The target was a bacterial DUF4019 domain-containing protein.

Target sequence: MTVPSLRVSLMTSSLAACLAAALAAQAPVDTAAALRTADTVAHAWLALVDKGEIAKSWDEAALSFQLAVTKTKWTQLVVSARGPFEPFGARHQILARYTTDPPNAPPGQYVLLQYKTDVSGGRQVVETVVPTLDGKRGWRISGYFVRLEQ

Starting minibinder sequence: MVSEEEVIRFLKELGKHAKLVLNNSALWMIKEEFKERIPDPEEARRYFKILERIYEKNKGKKSPSAFLAKFFQ

The two are predicted to dock like this:
């Protein structure tokens, strides 16, 4: 008398993990809180740049920022982009946008902020800053753009 | 009809007065500049759609960042 062997399939555990990840990705987002936190993080980060702590601003940026530009190149860009306008002064938020699907970037949480910023010589510039939720590190800067007010 | 040449000319003019960190947020930041400088929302969208097409053609080893660098650095 022979007893057939039974093999237990282990394939069911991977489906449960996928569903849990999908449900977490669909959790409600408090957009107002994200916009407030992004504004706070942007001001703190810009204060580093304003004080000349450029290396630290790179260290505290999002991974995507750090992968796109070396610390040395970032320092060169800051000098060239901001040097003619220093010192940077008061900032007034003029735009705040939230998205999970920005052009040509992975899905996630992103905020685009624009500030009208007082600079030398009675001039103003527009600074655009893009905080993103950078995993467990929290909100970090993933983009910076500066231009003269027009 | 908006052409690639017109979009490139627009980027050259914008870059005379702007500096940009070249990363995955770059296109969204430029999109907001298009919306600000082009009063007709439909035309601004057409300009940006063409920019996205140019950007996709330059995607690869260095192409997205190197392409935009010509205008902003």
């Amino acid at each position: 008398m022979t007893v057939p062997s039974l093999r237990v399939s282990l394939m069911t555990s991977s489906l449960a993990a996928c569903l849990a990840a999908a449900l977490a990705a669909q959790a409600p987002v408090d957009t107002a809180a994200a916009l407030r936190t992004a504004d706070t993080v942007a001001h703190a980060w810009l204060a580093l740049v304003d004080k000349g702590e450029i290396a630290k601003s790179w260290d505290e940026a999002a991974l995507s920022f750090q992968l796109a530009v070396t610390k040395t190149k970032w320092t060169q860009l800051v000098v060239s982009a901001r040097g003619p306008f220093e010192p940077f002064g008061a900032r007034h938020q003029i735009l705040a946008r939230y998205t999970t699907d920005p052009p040509n970037a992975p899905p996630g949480q992103y905020v685009l902020l624009q500030y009208k910023t007082d600079v030398s010589g009675g001039r103003q510039v527009v600074e655009t800053v893009v905080p993103t939720l950078d995993g467990k590190r929290g909100w970090r800067i993933s983009g910076y753009f500066v231009r003269l007010e027009q | 009809m908006v052409s690639e040449e017109e979009v490139i000319r627009f980027l050259k003019e914008l870059g005379k007065h702007a500096k940009l960190v070249l990363n995955n947020s770059a296109l969204w930041m430029i999109k907001e500049e298009f919306k600000e400088r082009i009063p007709d929302p439909e035309e601004a969208r057409r300009y940006f759609k063409i920019l996205e097409r140019i950007y996709e053609k330059n995607k690869g080893k260095k192409s997205p960042s190197a392409f935009l660098a010509k205008f902003f650095q």

All structures and binding effects described here were predicted by evaluating modelled interfaces, not measured.

## Step 1: Trp28, Glu33 and Gln73

The binder's swaps were Trp28 to Leu, Glu33 to Phe and Gln73 to Trp. Trp28 had nestled among target residues including Arg97, Pro102, Pro103, Tyr110 and Leu112, Glu33 had formed a salt bridge with the target's Arg147, and Gln73 had touched its Leu77. The calculation strongly disfavored the variant, so the starting design stayed the parent. No reliable complex emerged. Losing a broad aromatic ring and a charge pair could both have hurt.

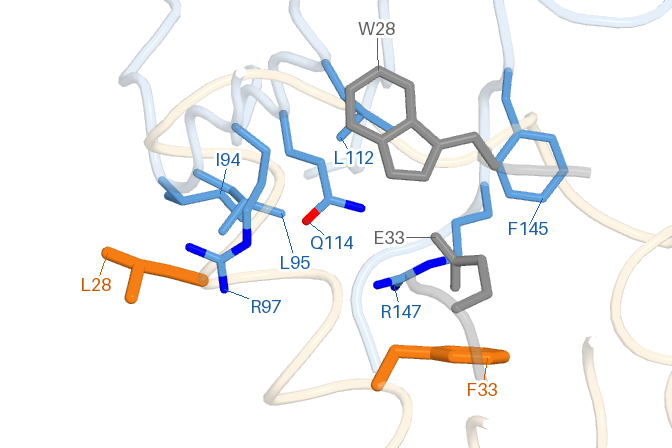
Trp28 to Leu and Glu33 to Phe, overlaid on the parent's pose near target Arg97, Leu112 and Arg147, with old side chains gray, new ones orange and target residues blue. Dashes in these pictures mark polar contacts in a single prediction; the discussion ignores those that don't recur across predictions.

## Step 2: His17, Asn24 and Arg45

This step combined His17 to Glu, Asn24 to Ala and Arg45 to Lys. His17 had made a backbone hydrogen bond to the target's Leu148, Asn24 had touched its Ala105, and Arg45 had no lasting contact. The variant outperformed the parent in silico and replaced it. Glu17 hydrogen-bonded to the target's Gln150, Ala24 rested on its Ser64, and Lys45 stayed clear. Either new contact might have helped.

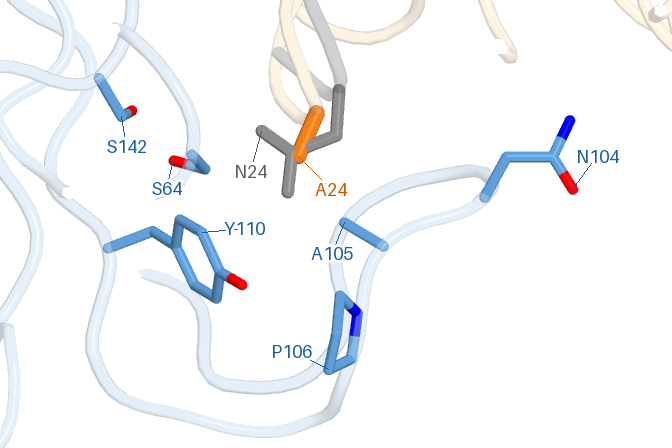
Asn24 to Ala, with target Ser64, Ala105 and Ser142.

## Step 3: Leu20, Leu27 and Lys35

The swaps were Leu20 to Ile, Leu27 to Ile and Lys35 to Asn. These had lain, respectively, against the target's Phe145, against Asn104 and near the like-charged Arg97. Together they were predicted to impair binding and were dropped. Ile20 faced the target's Trp74, Leu77, Ala81 and Tyr144, Ile27 added Pro103, and Asn35 made no contact, while the binder's Trp28 lost Val130. The contacts did not clearly explain the decline.

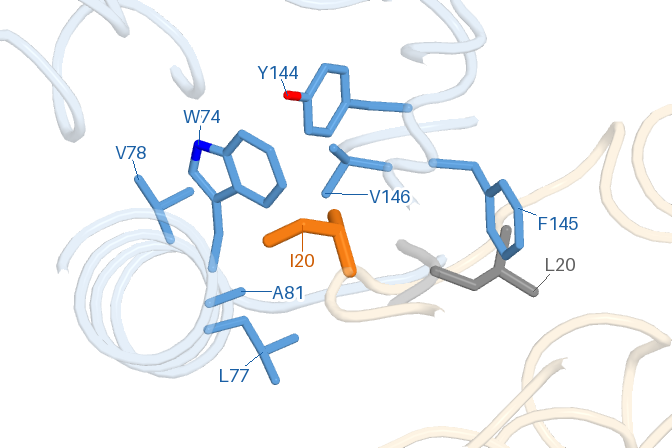
Leu20 to Ile, with target Trp74, Leu77, Tyr144 and Phe145.

## Step 4: Leu14

The only swap was Leu14 to Lys, in the binder's first helix, where the leucine had no consistent target contact. The variant badly underperformed in silico and was discarded. Its placement on the target was uncertain. Possibly the charge disturbed hydrophobic packing that supported the binder's own fold.

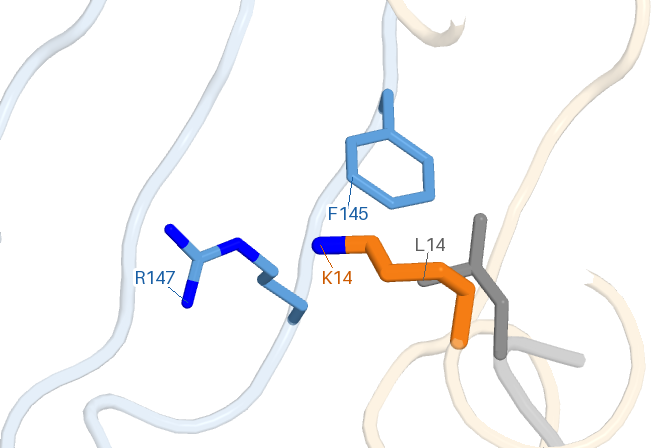
Leu14 to Lys, with target Phe145 and Arg147.

## Step 5: Asn23

Asn23 to Gly changed the loop just after the binder's strand, where the asparagine had pressed against the target's Ser142 and Gly143. The calculation favored this swap, and it was carried forward. Gly23 only grazed the target's Phe65, Ala68 and Ser142, and the binder's Gln73 left Leu77. The benefit probably came from relieved crowding, or from backbone angles that glycine adopts easily.

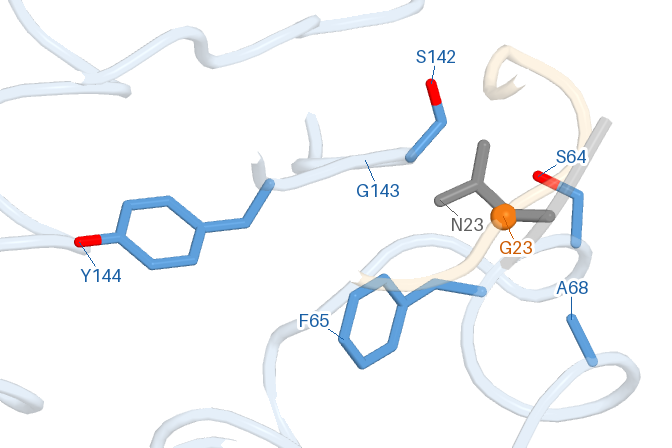
Asn23 to Gly, with target Phe65, Ala68, Ser142 and Gly143.

## Step 6: Leu22, Phe34 and Lys61

Leu22 to Ala was paired with Phe34 to Met and Lys61 to Pro. Only Leu22, on the binder's strand, had steadily touched the target, at Val69 and Leu77. The trio was predicted to improve binding and became the new parent.

Ala22 tucked against the target's Phe65 and Trp74 and made a backbone hydrogen bond to Tyr144. The binder's Leu20 gained Trp74 and Arg82, and its Leu14 reached Phe145. A smaller side chain may have let the strand settle closer, although Met34 and Pro61, both off the interface, could have contributed.

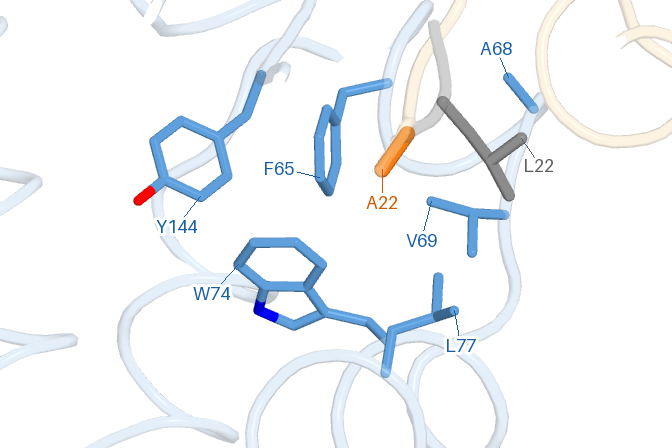
Leu22 to Ala, with target Phe65, Val69, Trp74 and Tyr144.

## Step 7: Ala22

Ala22 to Gly removed the methyl group that had touched the target's Phe65 and Trp74. This variant underperformed in silico, and alanine was retained. The backbone bond to Tyr144 survived, but both aromatic contacts vanished, and the binder's Lys19 and Leu20 stopped packing against the target's Val146. Glycine likely left a gap and loosened the strand.

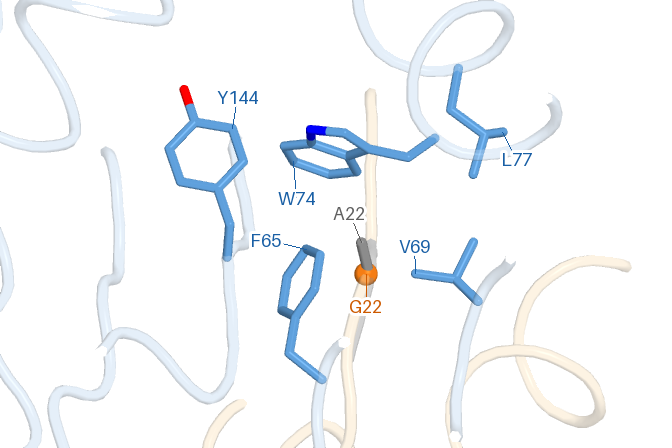
Ala22 to Gly, with target Phe65, Trp74 and Tyr144.

## Step 8: Leu14, Gly23 and Glu36

Three phenylalanines went in: Leu14 to Phe, Gly23 to Phe and Glu36 to Phe. On the target, Leu14 had touched Phe145, Gly23 had skimmed the surface around Phe65 and Ser142, and Glu36 had bonded to Gln114 and Arg147. A severe impairment of binding was predicted, and the parent stood. The model found no convincing arrangement. A crowded loop and a lost salt bridge were both plausible causes.

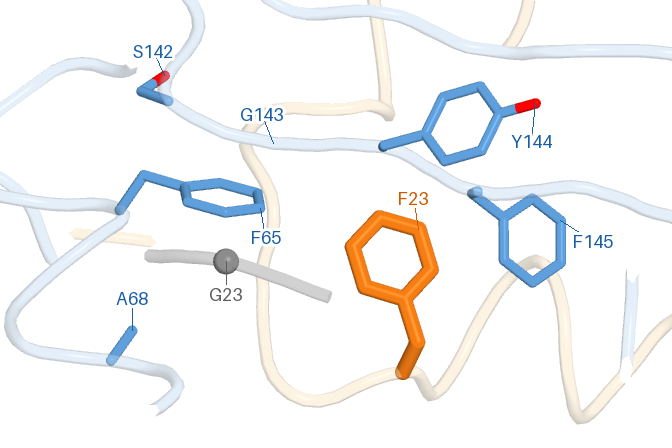
Gly23 to Phe, overlaid on the parent's pose beside target Phe65, Ala68 and Ser142.

## Step 9: Ala22, Gly23 and Ala24

Three neighbors grew: Ala22 to Val, Gly23 to Ser and Ala24 to Gln. Ala22 had met the target's Phe65 and Trp74, Gly23 had brushed past Ser142, and Ala24 had touched Ser64 and bonded to the Ser142 backbone. The set was heavily disfavored by the calculation and was not kept. Val22 added the target's Val69 and Ser23 made little contact, but Gln24 lacked the backbone bond, and the binder's Leu20 lost Arg82 and Val146. The extra bulk may have shifted the strand.

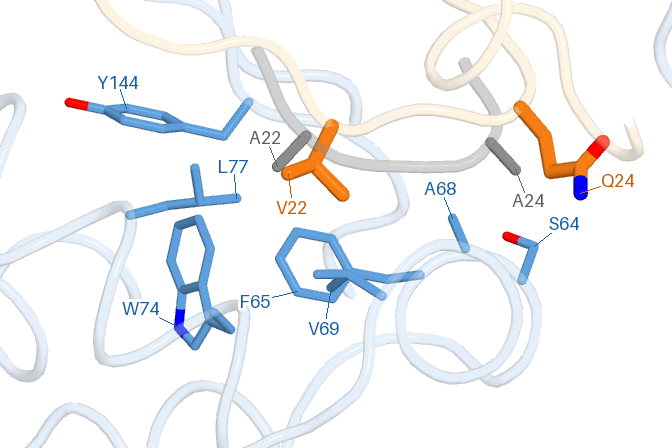
Ala22 to Val and Ala24 to Gln, with target Ser64, Phe65, Val69 and Trp74.

## Step 10: Lys19, Ala22 and Trp28

This variant carried Lys19 to Val, Ala22 to Tyr and Trp28 to Glu. Lys19 had lain across the target's Phe85, Val146 and Leu148, Ala22 against Phe65 and Trp74, and Trp28 in the pocket by Pro103. It underperformed by a wide margin in silico and was set aside. No dependable binding mode was found. Tyrosine was probably too large for its site, and glutamate a poor substitute for a well-packed ring.

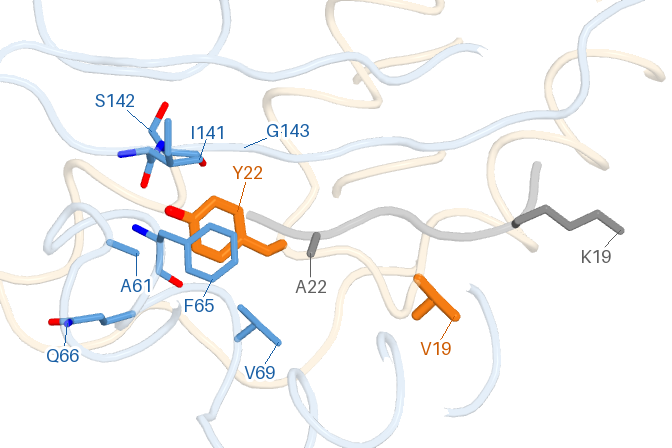
Ala22 to Tyr and Lys19 to Val, overlaid on the parent's pose, with target Phe65, Val69 and Ser142.

## Step 11: Leu20, Ala22 and Ser25

The swaps were Leu20 to Pro, Ala22 to Gly and Ser25 to Pro. These residues had made backbone hydrogen bonds to the target's Val146, Tyr144 and Ser142, respectively. The calculation weighed heavily against the variant, leaving the parent in place. All three bonds disappeared, Pro20 touched the target's Phe145, and the binder's Val21 took over Phe65 and Trp74, suggesting a slipped strand. Proline has no backbone NH to donate, which likely disrupted the pairing.

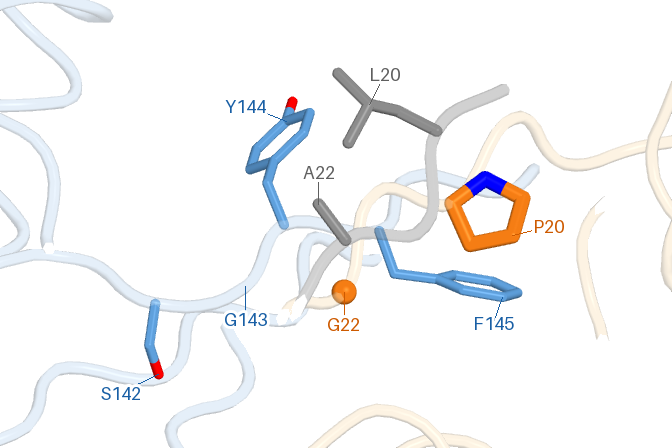
Leu20 to Pro and Ala22 to Gly, with the old binder overlaid on the new pose beside target Ser142 through Phe145.

## Step 12: Ala22

Ala22 to Lys put a long, charged side chain where the methyl had met the target's Phe65 and Trp74. The swap was predicted to impair binding greatly and was rejected. Lys22 kept the Tyr144 backbone bond but lay against Val69 and Leu77 instead, as leucine once had, and the binder's Ser25 lost its backbone bond to Ser142. The small nonpolar recess apparently could not hold lysine.

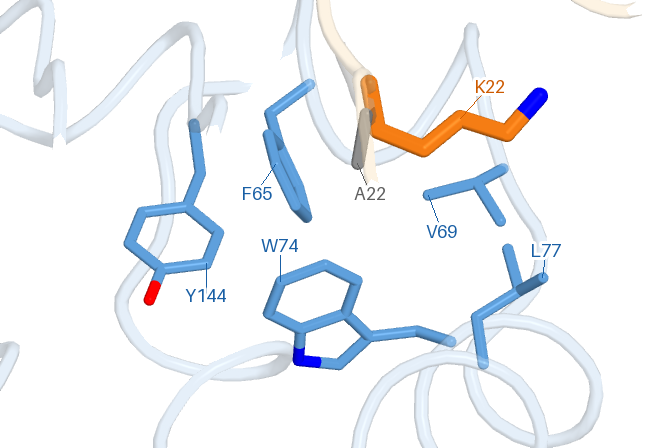
Ala22 to Lys, with target Phe65, Val69, Trp74 and Leu77.

## Step 13: Leu20

Leu20 to Trp enlarged a residue that had fitted between the target's helix (Trp74, Leu77, Ala81, Arg82) and strand (Tyr144, Val146). In silico, it greatly underperformed the parent, which was retained. Trp20 touched only Leu77 and lacked the backbone bond to Val146. The ring seemed too big to enter the groove.

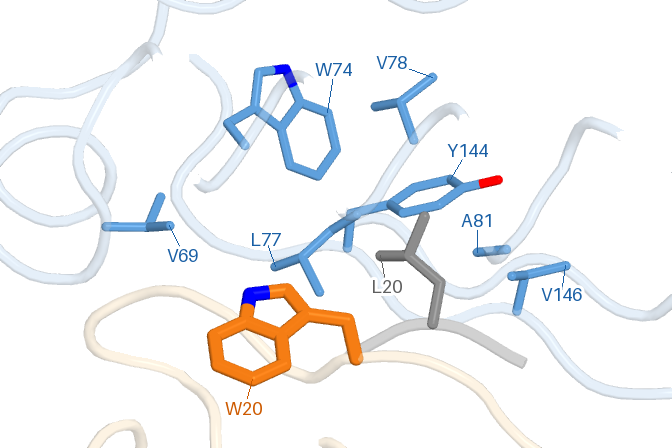
Leu20 to Trp, with target Trp74, Leu77, Ala81 and Val146.

## Step 14: Lys19

Lys19 to Thr shortened a strand residue that had touched the target's Phe85, Val146 and Leu148. Predicted binding was essentially unchanged, and the parent kept lysine. Thr19 still touched Phe85 and Leu148 and preserved the backbone bond to Val146, suggesting that neither length nor charge was essential here.

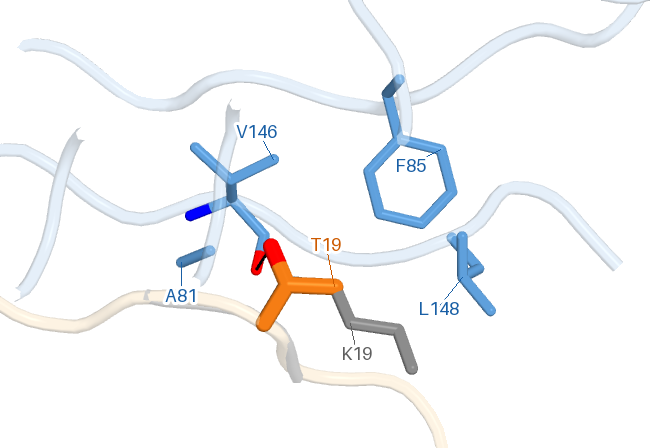
Lys19 to Thr, with target Phe85, Val146 and Leu148.

## Step 15: Glu17, Leu27 and Trp28

Three side chains shrank: Glu17 to Asp, Leu27 to Val and Trp28 to Gly. Glu17 had engaged the target's Leu148 and Gln150, Leu27 its Asn104, and Trp28 the pocket between Arg97, Pro103 and Val130. The result was sharply disfavored by the calculation and went no further. Val27 touched Pro103 and Asn104, but Asp17 and Gly28 hardly reached the target. The emptied pocket was the likeliest cause, though it was not tested alone.

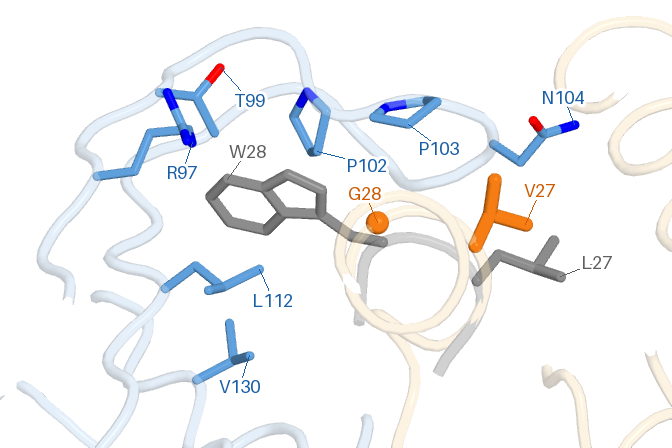
Trp28 to Gly and Leu27 to Val, with target Arg97, Pro103, Asn104 and Leu112.

## Step 16: Leu20

Leu20 to Glu introduced an acid where leucine had filled the groove lined by the target's Trp74, Leu77, Tyr144 and Val146. The swap was predicted to impair binding, so leucine stayed. Glu20 held the backbone bond to Val146 but packed only against Leu77 and Ala81. A carboxylate is costly to strip of water, which probably kept it out of the hydrophobic interior.

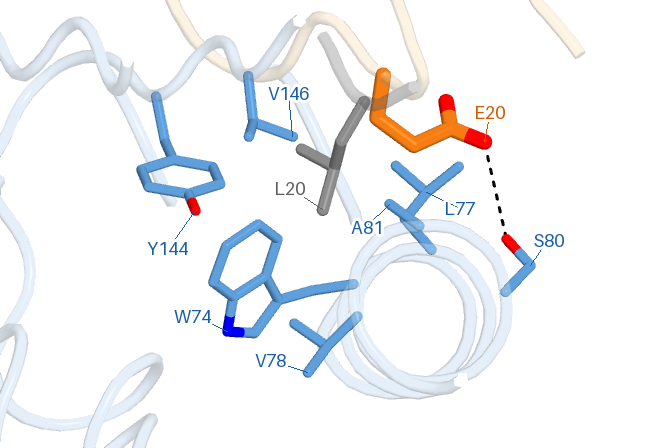
Leu20 to Glu, with target Trp74, Leu77, Ala81 and Tyr144.

## Step 17: Ile30, Glu32 and Glu36

The binder's second helix received Ile30 to Ala, Glu32 to Ile and Glu36 to Asp. Ile30 had touched the target's Phe145, while Glu32 and Glu36 had formed salt bridges with Arg97 and Arg147, respectively. The variant underperformed markedly in silico and was dropped. Ala30 lost contact, Ile32 leaned on the target's Leu95 and Leu112, and Asp36 scarcely reached Arg147. The added hydrophobic contact apparently could not offset these losses.

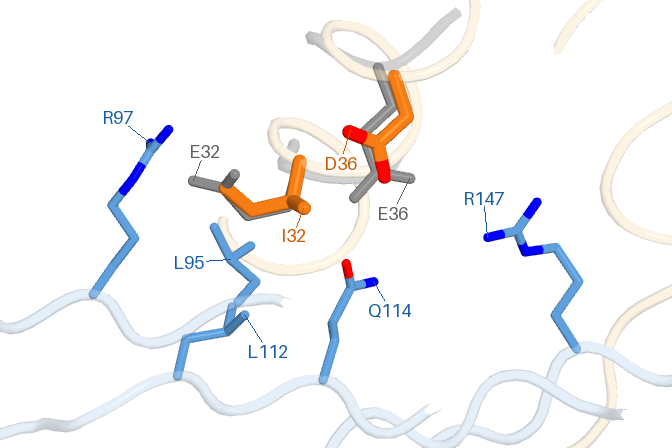
Glu32 to Ile and Glu36 to Asp, with target Arg97, Leu112 and Arg147.

## Step 18: Ala22, Ser25 and Ile30

This step joined Ala22 to Thr, Ser25 to Lys and Ile30 to Leu. Ala22 had touched the target's Phe65 and Trp74, Ser25 had hydrogen-bonded to Ser142, and Ile30 had met Phe145. The calculation strongly disfavored the combination, and the parent remained. Thr22 kept alanine's contacts, but Lys25 lay against the target's Ala105, Tyr110 and Val130 without bonding to Ser142, and Leu30 missed Phe145. Either loss could have mattered.

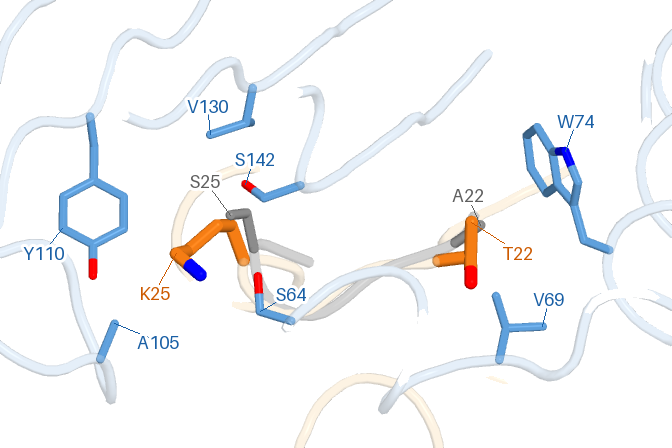
Ala22 to Thr and Ser25 to Lys, with target Trp74, Tyr110 and Ser142.

## Step 19: Tyr55

Tyr55 to Val changed a residue in the binder's third helix that had rested on the target's Asn104. The variant was disfavored by the calculation, and tyrosine was kept. Val55 made no lasting contact, presumably being too short to reach that loop.

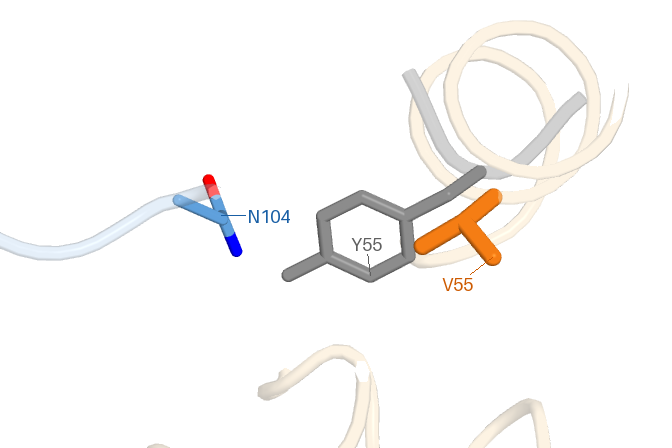
Tyr55 to Val, with target Asn104.

## The resulting design

The best design was the one from step 6, which carried the swaps of steps 2, 5 and 6. It far outperformed the start in silico, with a confidently modelled interface.

Final sequence: MVSEEEVIRFLKELGKEAKLVAGASALWMIKEEMKERIPDPEEAKRYFKILERIYEKNKGPKSPSAFLAKFFQ

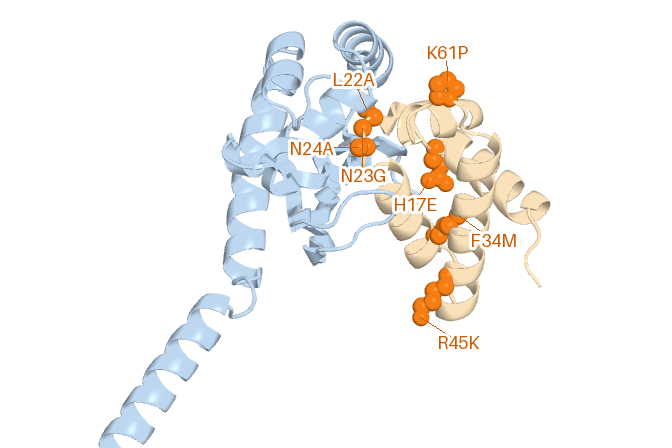
The final complex, with the target pale blue, the binder pale orange and side chains that differ from the start as orange spheres.

## What the target wanted

The predictions favored a binder strand and loop whose backbone paired with the target's Val146, Tyr144 and Ser142. Single swaps gave the firmest guidance on side chains. Binder position 20 needed a medium hydrophobic residue, with leucine preferred to tryptophan or glutamate. Position 22 suited alanine, against the target's Phe65 and Trp74, and position 23 suited glycine. Tyr55 was preferred to valine and Leu14 to lysine, while position 19 accepted lysine or threonine.

Evidence from combined swaps was less direct. It pointed to keeping the binder's Trp28 in the pocket by the target's Pro103, Ser25 bonded to Ser142, and Ile30 against Phe145. It also supported glutamates at binder positions 32, 33 and 36, facing the target's Arg97 and Arg147.

The predictions argued against proline in the paired segment, bulk at binder positions 22 to 25, charge in the hydrophobic sites, and shortening side chains that reached the target's arginines.